# Substitutions in a nanobody against PTS galactitol transporter subunit IIB

Target, PTS galactitol transporter subunit IIB from the Terrabacteria group: MKKKVIVACGGAVATSTVAANAVVDLAKENGIDIEIAQVRISEIGSNLPADLIVTTSKVKRDYGVPLITGMPFISGIGVEKTKAKILDVLKK

Starting binder, a 122-residue nanobody (VHH): AVQLQASGGGFVQPGGSLRLSCAASGFTSPISVRGWFRQAPGKEREFVSAIRSGNGRRYYADSVKGRFTISRDNSKNTVYLQMNSLRAEDTATYYCAAVTLDEDIDEFVMYWGQGTQVTVSS

Modelled complex:
């Protein structure tokens, strides 16, 4: 069963591509089949339902779906902790 | 003042090649991502390619994979886009872009160059 991951950015639109590729790589390394929707933060709601939301900008709204910051994939700081959080969600 | 200076556009026949350059100056924060976007008349600006500064990983839109190569020269603070096997649909204004982290607000900020025209026509 294919998991759906929304990857959302603010004004720095290239960041969602970097984060999306990191999530795809992580899923592939762990044998998890996923589908990516790359959107702006304002478009998260219209792309639900999903199994996970990964963002590269601040989000205050609760969408009823696990939400994990993907900013470490861009900055390079805290990447391994972020991967572990993402895997915890995707392995359910 | 932050500047992104794009160059290398021009006219080329289908199947031809061009190399775009984008030199960055005036940045006081480290650049996290460098990249290229393009916009054809009447269309939205679309992602083409990016390179992450930290590990040099390269990213491409599906429509350009295998034909375009992004690279960098850190000593010149410049990124390049080598465009091979050009097609009519690659005709667009190509914009280089840079992403920095504004640590005061914990948000990524995107900066744009002026653009360079690429025209692929017989």
């Amino acid at each position: 069963m294919k998991k759906k991951v929304i990857v959302a950015c603010g004004g720095a639109v290239a960041t969602s591509t970097v984060a999306a590729n990191a999530v795809v790589d992580l899923a592939k390394e762990n044998g998890i089949d996923i589908e990516i929707a790359q959107v702006r933060i304002s478009e998260i709601g219209s792309n639900l339902p999903a199994d996970l939301i990964v963002t590269t900008s601040k989000v205050k709204r609760d969408y009823g779906v696990p939400l994990i910051t993907g900013m470490p994939f861009i900055s390079g700081i805290g990447v391994e902790k972020t991967k572990a959080k993402i895997l915890d969600v995707l392995k359910k | 003042a932050v500047q992104l200076q794009a160059s290398g556009g021009g006219f080329v026949q289908p199947g031809g090649s061009l190399r775009l350059s984008c030199a960055a100056s005036g940045f006081t924060s480290p650049i996290s991502v460098r990249g290229w976007f393009r916009q054809a008349p009447g269309k939205e600006r679309e992602f083409v390619s990016a390179i992450r500064s930290g590990n040099g990983r390269r990213y491409y839109a599906d429509s350009v994979k295998g034909r375009f190569t992004i690279s960098r020269d850190n000593s010149k603070n410049t990124v390049y886009l080598q465009m091979n096997s050009l097609r009519a649909e690659d005709t667009a204004t190509y914009y280089c872009a840079a992403v920095t982290l504004d640590e005061d607000i914990d948000e990524f900020v995107m900066y744009w160059g002026q653009g360079t025209q690429v025209t692929v026509s017989s």

The site on the target comprised a helical stretch from V13 to D25 with the preceding G11 and A12, a loop carrying T56, S57 and K58, and a largely hydrophobic region from M71 to V79. In the starting binder, framework residues F37 and F47 lay against the first helical stretch, CDR2 reached that helix and target F73, and CDR3 extended from target A12 to K58 and I74.

Residues are numbered sequentially along each chain, not by an antibody scheme. All structures and binding effects described here were computed, and none was measured. Each trial was built on and compared with the reference, meaning the best design up to that point.

## Trial 1: E107->Q

Binder E107 in CDR3, which hydrogen-bonded to target S57 and the backbone of K58, was replaced by glutamine. The variant scored below the reference and was dropped. Its pose was too uncertain for contacts to be read. Glutamine has nearly the same shape but no charge, so the carboxylate probably mattered beside this lysine-bearing loop.

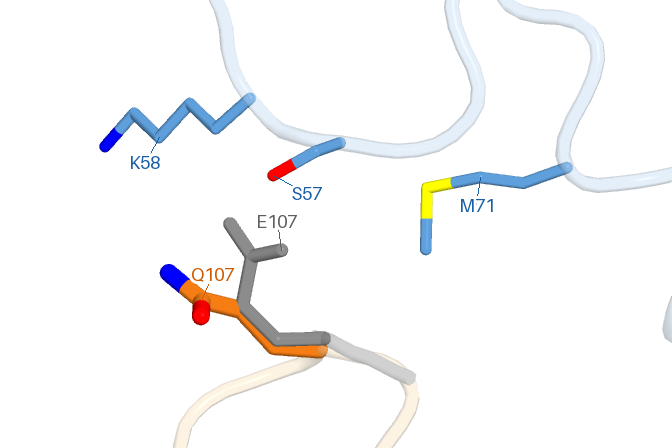
E107->Q beside target S57, K58 and M71, with the old side chain in gray, the new one in orange and target residues in blue. Dashes in these pictures mark polar contacts in a single prediction; a bond that most other predictions lack is treated as absent in the text.

## Trial 2: F108->L

Leucine replaced binder F108, a CDR3 residue resting against target T15, M71 and I74. Predicted affinity fell, and phenylalanine stayed. The variant could not be placed reliably on the target. Leucine is also hydrophobic, which suggested that this surface needed the size or flat face of the ring.

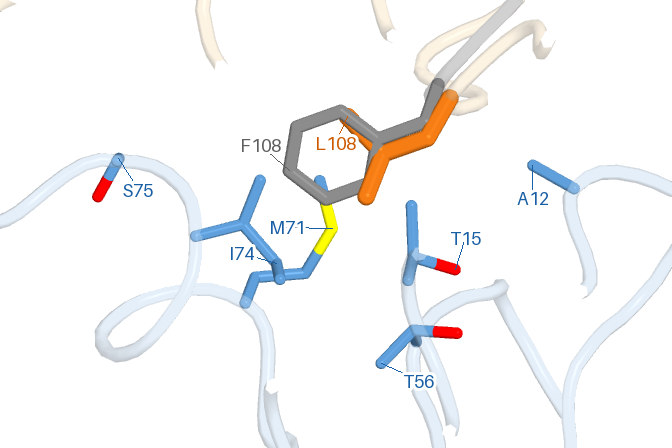
F108->L among target A12, T15, T56, M71, I74 and S75.

## Trial 3: R52->W

In CDR2, binder R52 hydrogen-bonded to the backbone of target F73 and was changed to tryptophan. The substitution was predicted to be harmful and was not kept. No dependable binding geometry emerged, though one possible explanation is that the broad, rigid indole did not fit where a flexible arginine had.

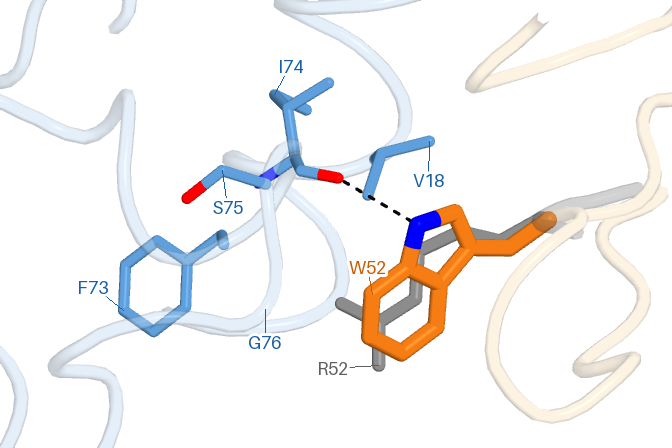
R52->W near target V18 and F73 to G76.

## Trial 4: Y59->F and E107->D

Binder Y59 in CDR2, lying along target T17, V18 and N21, became phenylalanine. Binder E107, hydrogen-bonded to the target's S57 and K58 backbone, became aspartate. The pair came out behind in the prediction, and neither was retained. The pose was uncertain. One substitution removed a hydroxyl and the other shortened an acidic side chain, and this trial alone could not separate their effects.

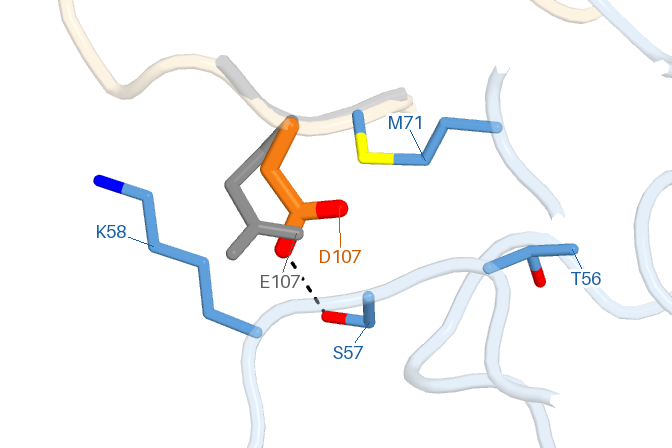
E107->D with target T56, S57, K58 and M71.

## Trial 5: Y59->R

Arginine took the place of binder Y59 and its contacts with target T17, V18 and N21. This variant scored below the reference and was set aside. Its contacts could not be assigned with confidence. A flexible, charged chain was probably a poor substitute for an aromatic ring lying against the helix.

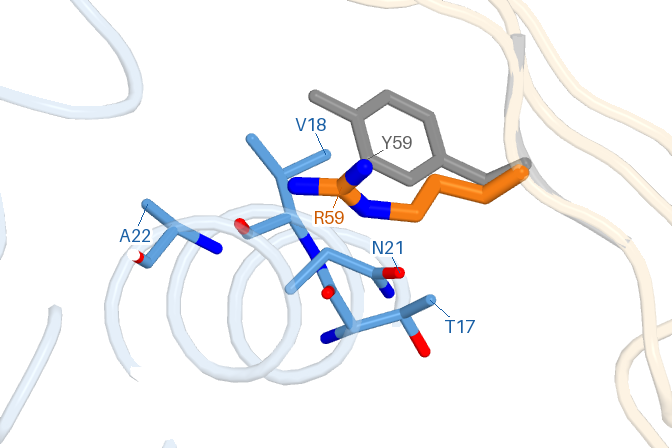
Y59->R, laid onto the earlier design's pose, beside target T17, V18, N21 and A22.

## Trial 6: G54->Y

Binder G54 in CDR2, which had no consistent contact with the target, was changed to tyrosine. Predicted affinity rose, and the variant became the reference. Y54 lay against target S75 and G76. Elsewhere, binder S32 gained contact with target I74, and binder R52 with target V18. The ring likely extended the interface over a surface that glycine could not reach, where small target residues left room for it.

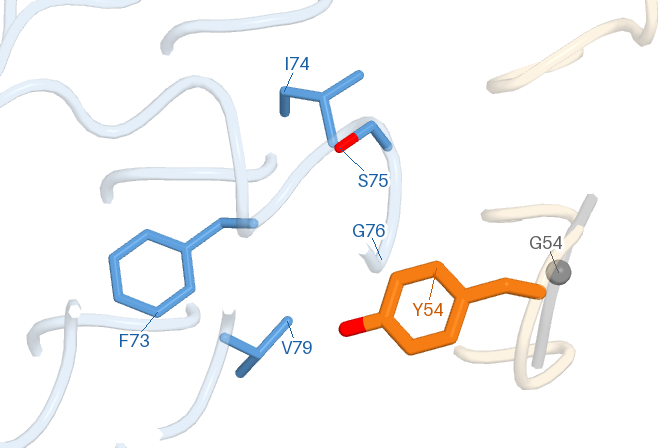
G54->Y next to target F73, I74, S75, G76 and V79.

## Trial 7: R52->L

Binder R52, now touching target V18 as well as bonding to the F73 backbone, was replaced by leucine. The variant came out far ahead in the prediction and was carried forward. L52 contacted both V18 and I74 of the target, while the hydrogen bond disappeared and binder S32 lost its packing against target I74.

A compact nonpolar side chain apparently suited the space between these hydrophobic residues better than a charged one, which is costly to shield from water. Given the tryptophan result, size seemed to matter too.

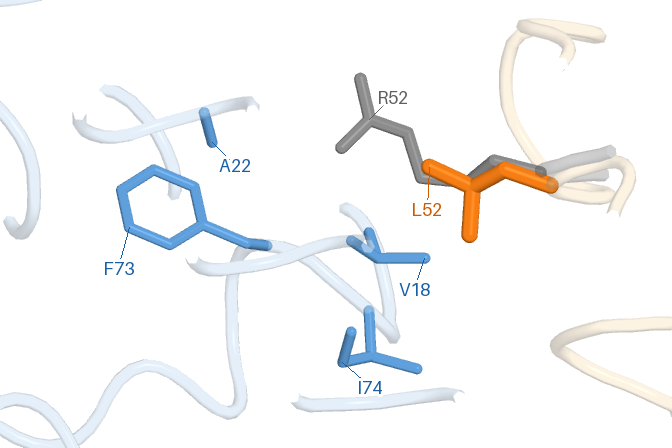
R52->L with target V18, A22, F73 and I74.

## Trial 8: V99->H

Histidine was substituted for binder V99, a CDR3 residue in contact with target A12. Predicted affinity fell, so valine remained. H99 kept the contact with target A12, reached A14 and hydrogen-bonded to its backbone. These added contacts did not explain the result, although burying a larger, polar ring may have cost more than they returned.

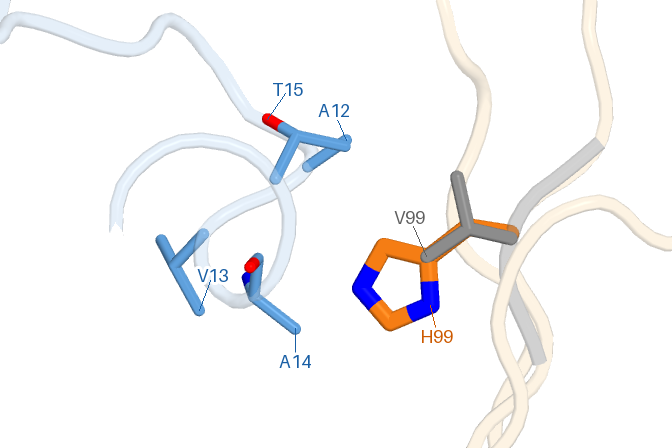
V99->H beside target A12, V13, A14 and T15.

## Trial 9: D106->G

Binder D106 in CDR3 leaned on target K58 and was reduced to glycine. The substitution was predicted to be harmless but offered no gain, and the reference stood. G106 only grazed target K58 and M71. Despite the neighboring positive charge, the aspartate seemed to contribute little.

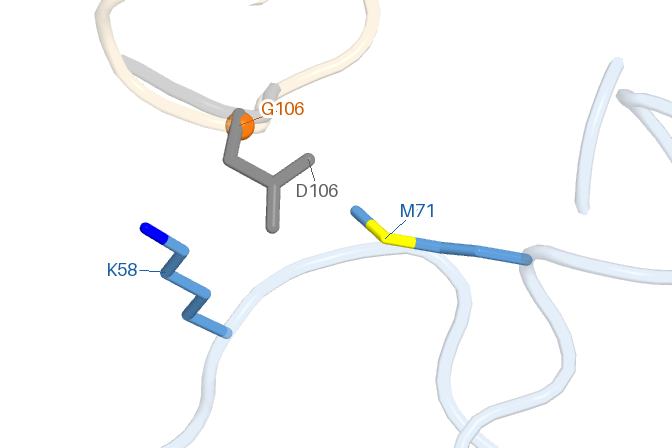
D106->G near target K58 and M71.

## Trial 10: Y59->F

Binder Y59, which touched target V18 and N21 in this reference, was changed to phenylalanine on its own. The variant scored level with the reference and was not adopted. F59 made the same contacts, suggesting that the ring mattered and the hydroxyl was dispensable. This pointed to E107->D as the likelier cause of the decline in trial 4, although the background had since changed.

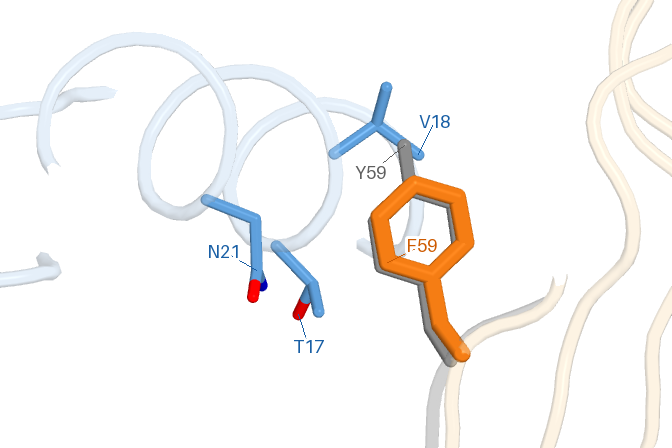
Y59->F against target T17, V18 and N21.

## Trial 11: S32->L and V33->L

Two binder residues in CDR1 became leucine: S32, which only brushed target I74, and V33, which was in marginal contact with target A14, V18 and I74. Together the substitutions were predicted to be helpful, and both entered the reference. L32 settled against target I74 and L33 against target A14 and V18, while binder F108 gained contact with target T56. The longer nonpolar side chains probably closed gaps over the hydrophobic patch, but the share of each remained unknown.

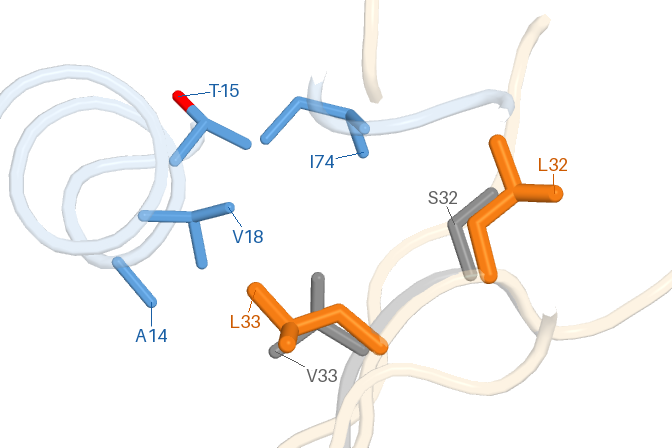
S32->L and V33->L with target A14, T15, V18 and I74.

## Trial 12: V99->E

Binder V99, still resting on target A12, was changed to glutamate. Predicted affinity fell steeply, and the variant was discarded. E99 touched target T15 instead of A12, and binder Y54 picked up target I74. The likely penalty was a charge confined near small, uncharged target residues with no positive partner. As with histidine, a larger and more polar side chain seemed ill suited here.

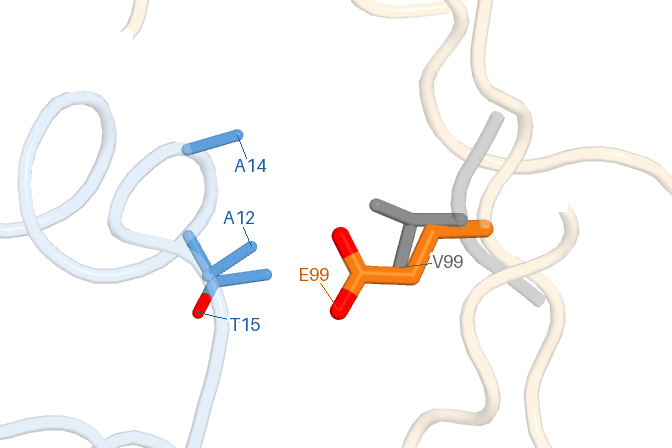
V99->E near target A12, A14 and T15.

## Trial 13: F108->G

Glycine replaced binder F108, whose ring contacted target T15, T56, M71 and I74. The variant scored far below the reference and was rejected. G108 retained only faint contact with target A12, T56 and M71, and binder I105 lost its backbone hydrogen bond to target K58. New contacts from binder Y54 to target I74 and binder V99 to target T15 did not compensate. Removing the ring probably left a cavity and loosened CDR3, in line with the leucine result.

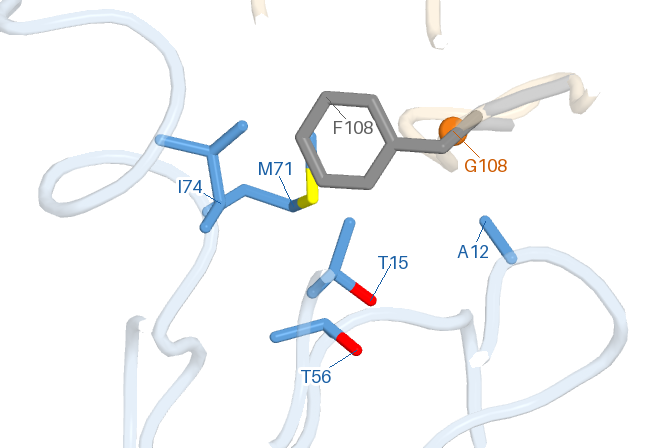
F108->G among target A12, T15, T56, M71 and I74.

## Trial 14: L52->I

Binder L52, bridging target V18 and I74, was exchanged for its isomer isoleucine. This came out behind in the prediction, so leucine was kept. I52 reached target V18 but no longer I74. Binder V99 also shifted from target A12 to T15, and binder M110 gained target A14. Branching closer to the backbone apparently gave a shape that could not span the patch.

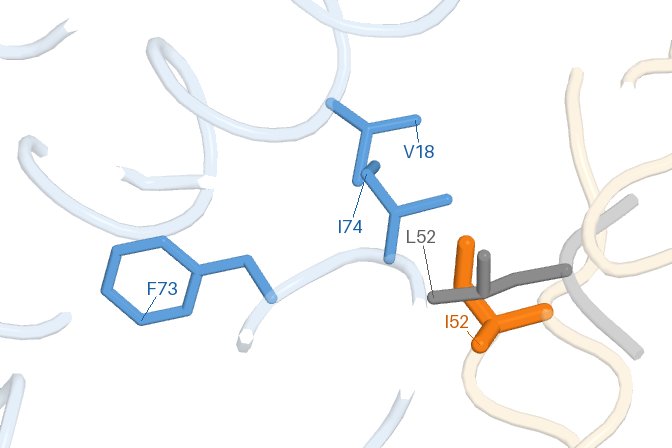
L52->I beside target V18, F73 and I74.

## Trial 15: D106->V

Valine was placed at binder D106, next to target K58. Predicted affinity stayed about the same, and the reference was unchanged. V106 preserved the contact with that lysine. Together with the glycine variant, this suggested that the position needed neither charge nor bulk.

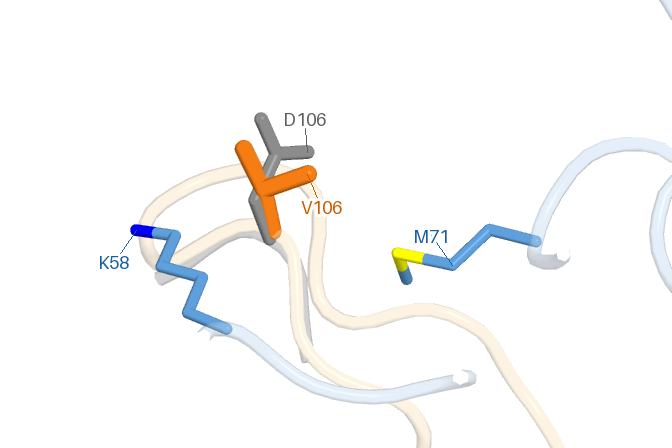
D106->V with target K58 and M71.

## Trial 16: V109->L

Binder V109 in CDR3, which made no lasting contact with the target, was lengthened to leucine. The variant came out neither ahead nor behind in the prediction and was not taken forward. L109 also stayed clear of the target, which probably explained the lack of effect.

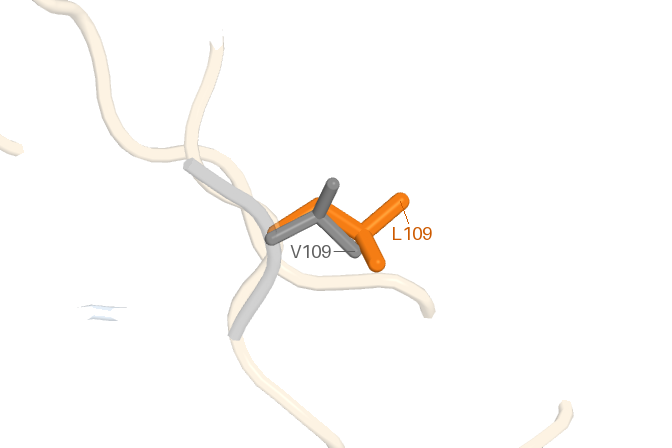
V109->L, with no target residue close enough to be drawn.

## The final design

The best design overall was that of trial 11, carrying S32->L, V33->L, R52->L and G54->Y. It came out far ahead of the start in the prediction, and its interface was modelled with confidence.

Final sequence: AVQLQASGGGFVQPGGSLRLSCAASGFTSPILLRGWFRQAPGKEREFVSAILSYNGRRYYADSVKGRFTISRDNSKNTVYLQMNSLRAEDTATYYCAAVTLDEDIDEFVMYWGQGTQVTVSS

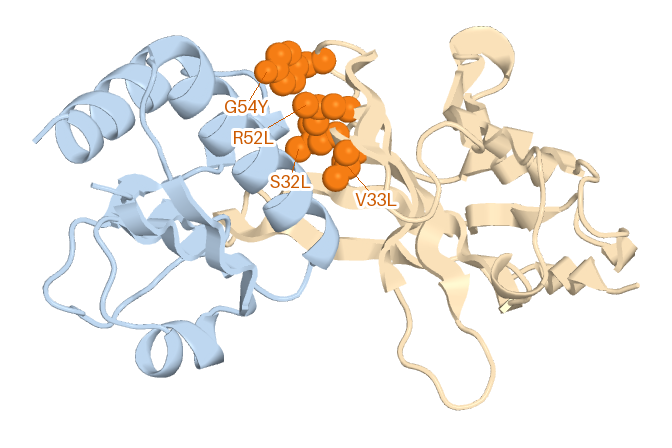
The whole final complex, with the target in pale blue, the binder in pale orange and side chains that differ from the start as orange spheres.

## What this target wants from a binder

The predictions favored closely fitted nonpolar side chains over target A14, V18 and I74. Leucine at binder position 52 gave the largest gain, and the leucine pair at 32 and 33 extended the coverage. Aromatic rings were favored around this patch: binder F108 against target T15, T56, M71 and I74, binder Y54 over target S75 and G76, and either tyrosine or phenylalanine at binder position 59.

At the target's S57 and K58, the predictions favored glutamate at binder position 107, probably for its charge and perhaps its reach. Beside target A12, they favored the small, nonpolar binder V99. Binder positions 106 and 109 tolerated the substitutions tried. Binder F37, F47, I105 and M110 also made contacts, and binder R57 formed a salt bridge with target D25, but none of these was varied.

By the same predictions, the binder should avoid smaller side chains at 108, larger polar or charged ones at 99, glutamine at 107, arginine at 59, and arginine, tryptophan or isoleucine in place of leucine at 52. A hydrogen bond alone was a poor guide: binder R52 and H99 each made one, and each scored below a nonpolar residue that made none.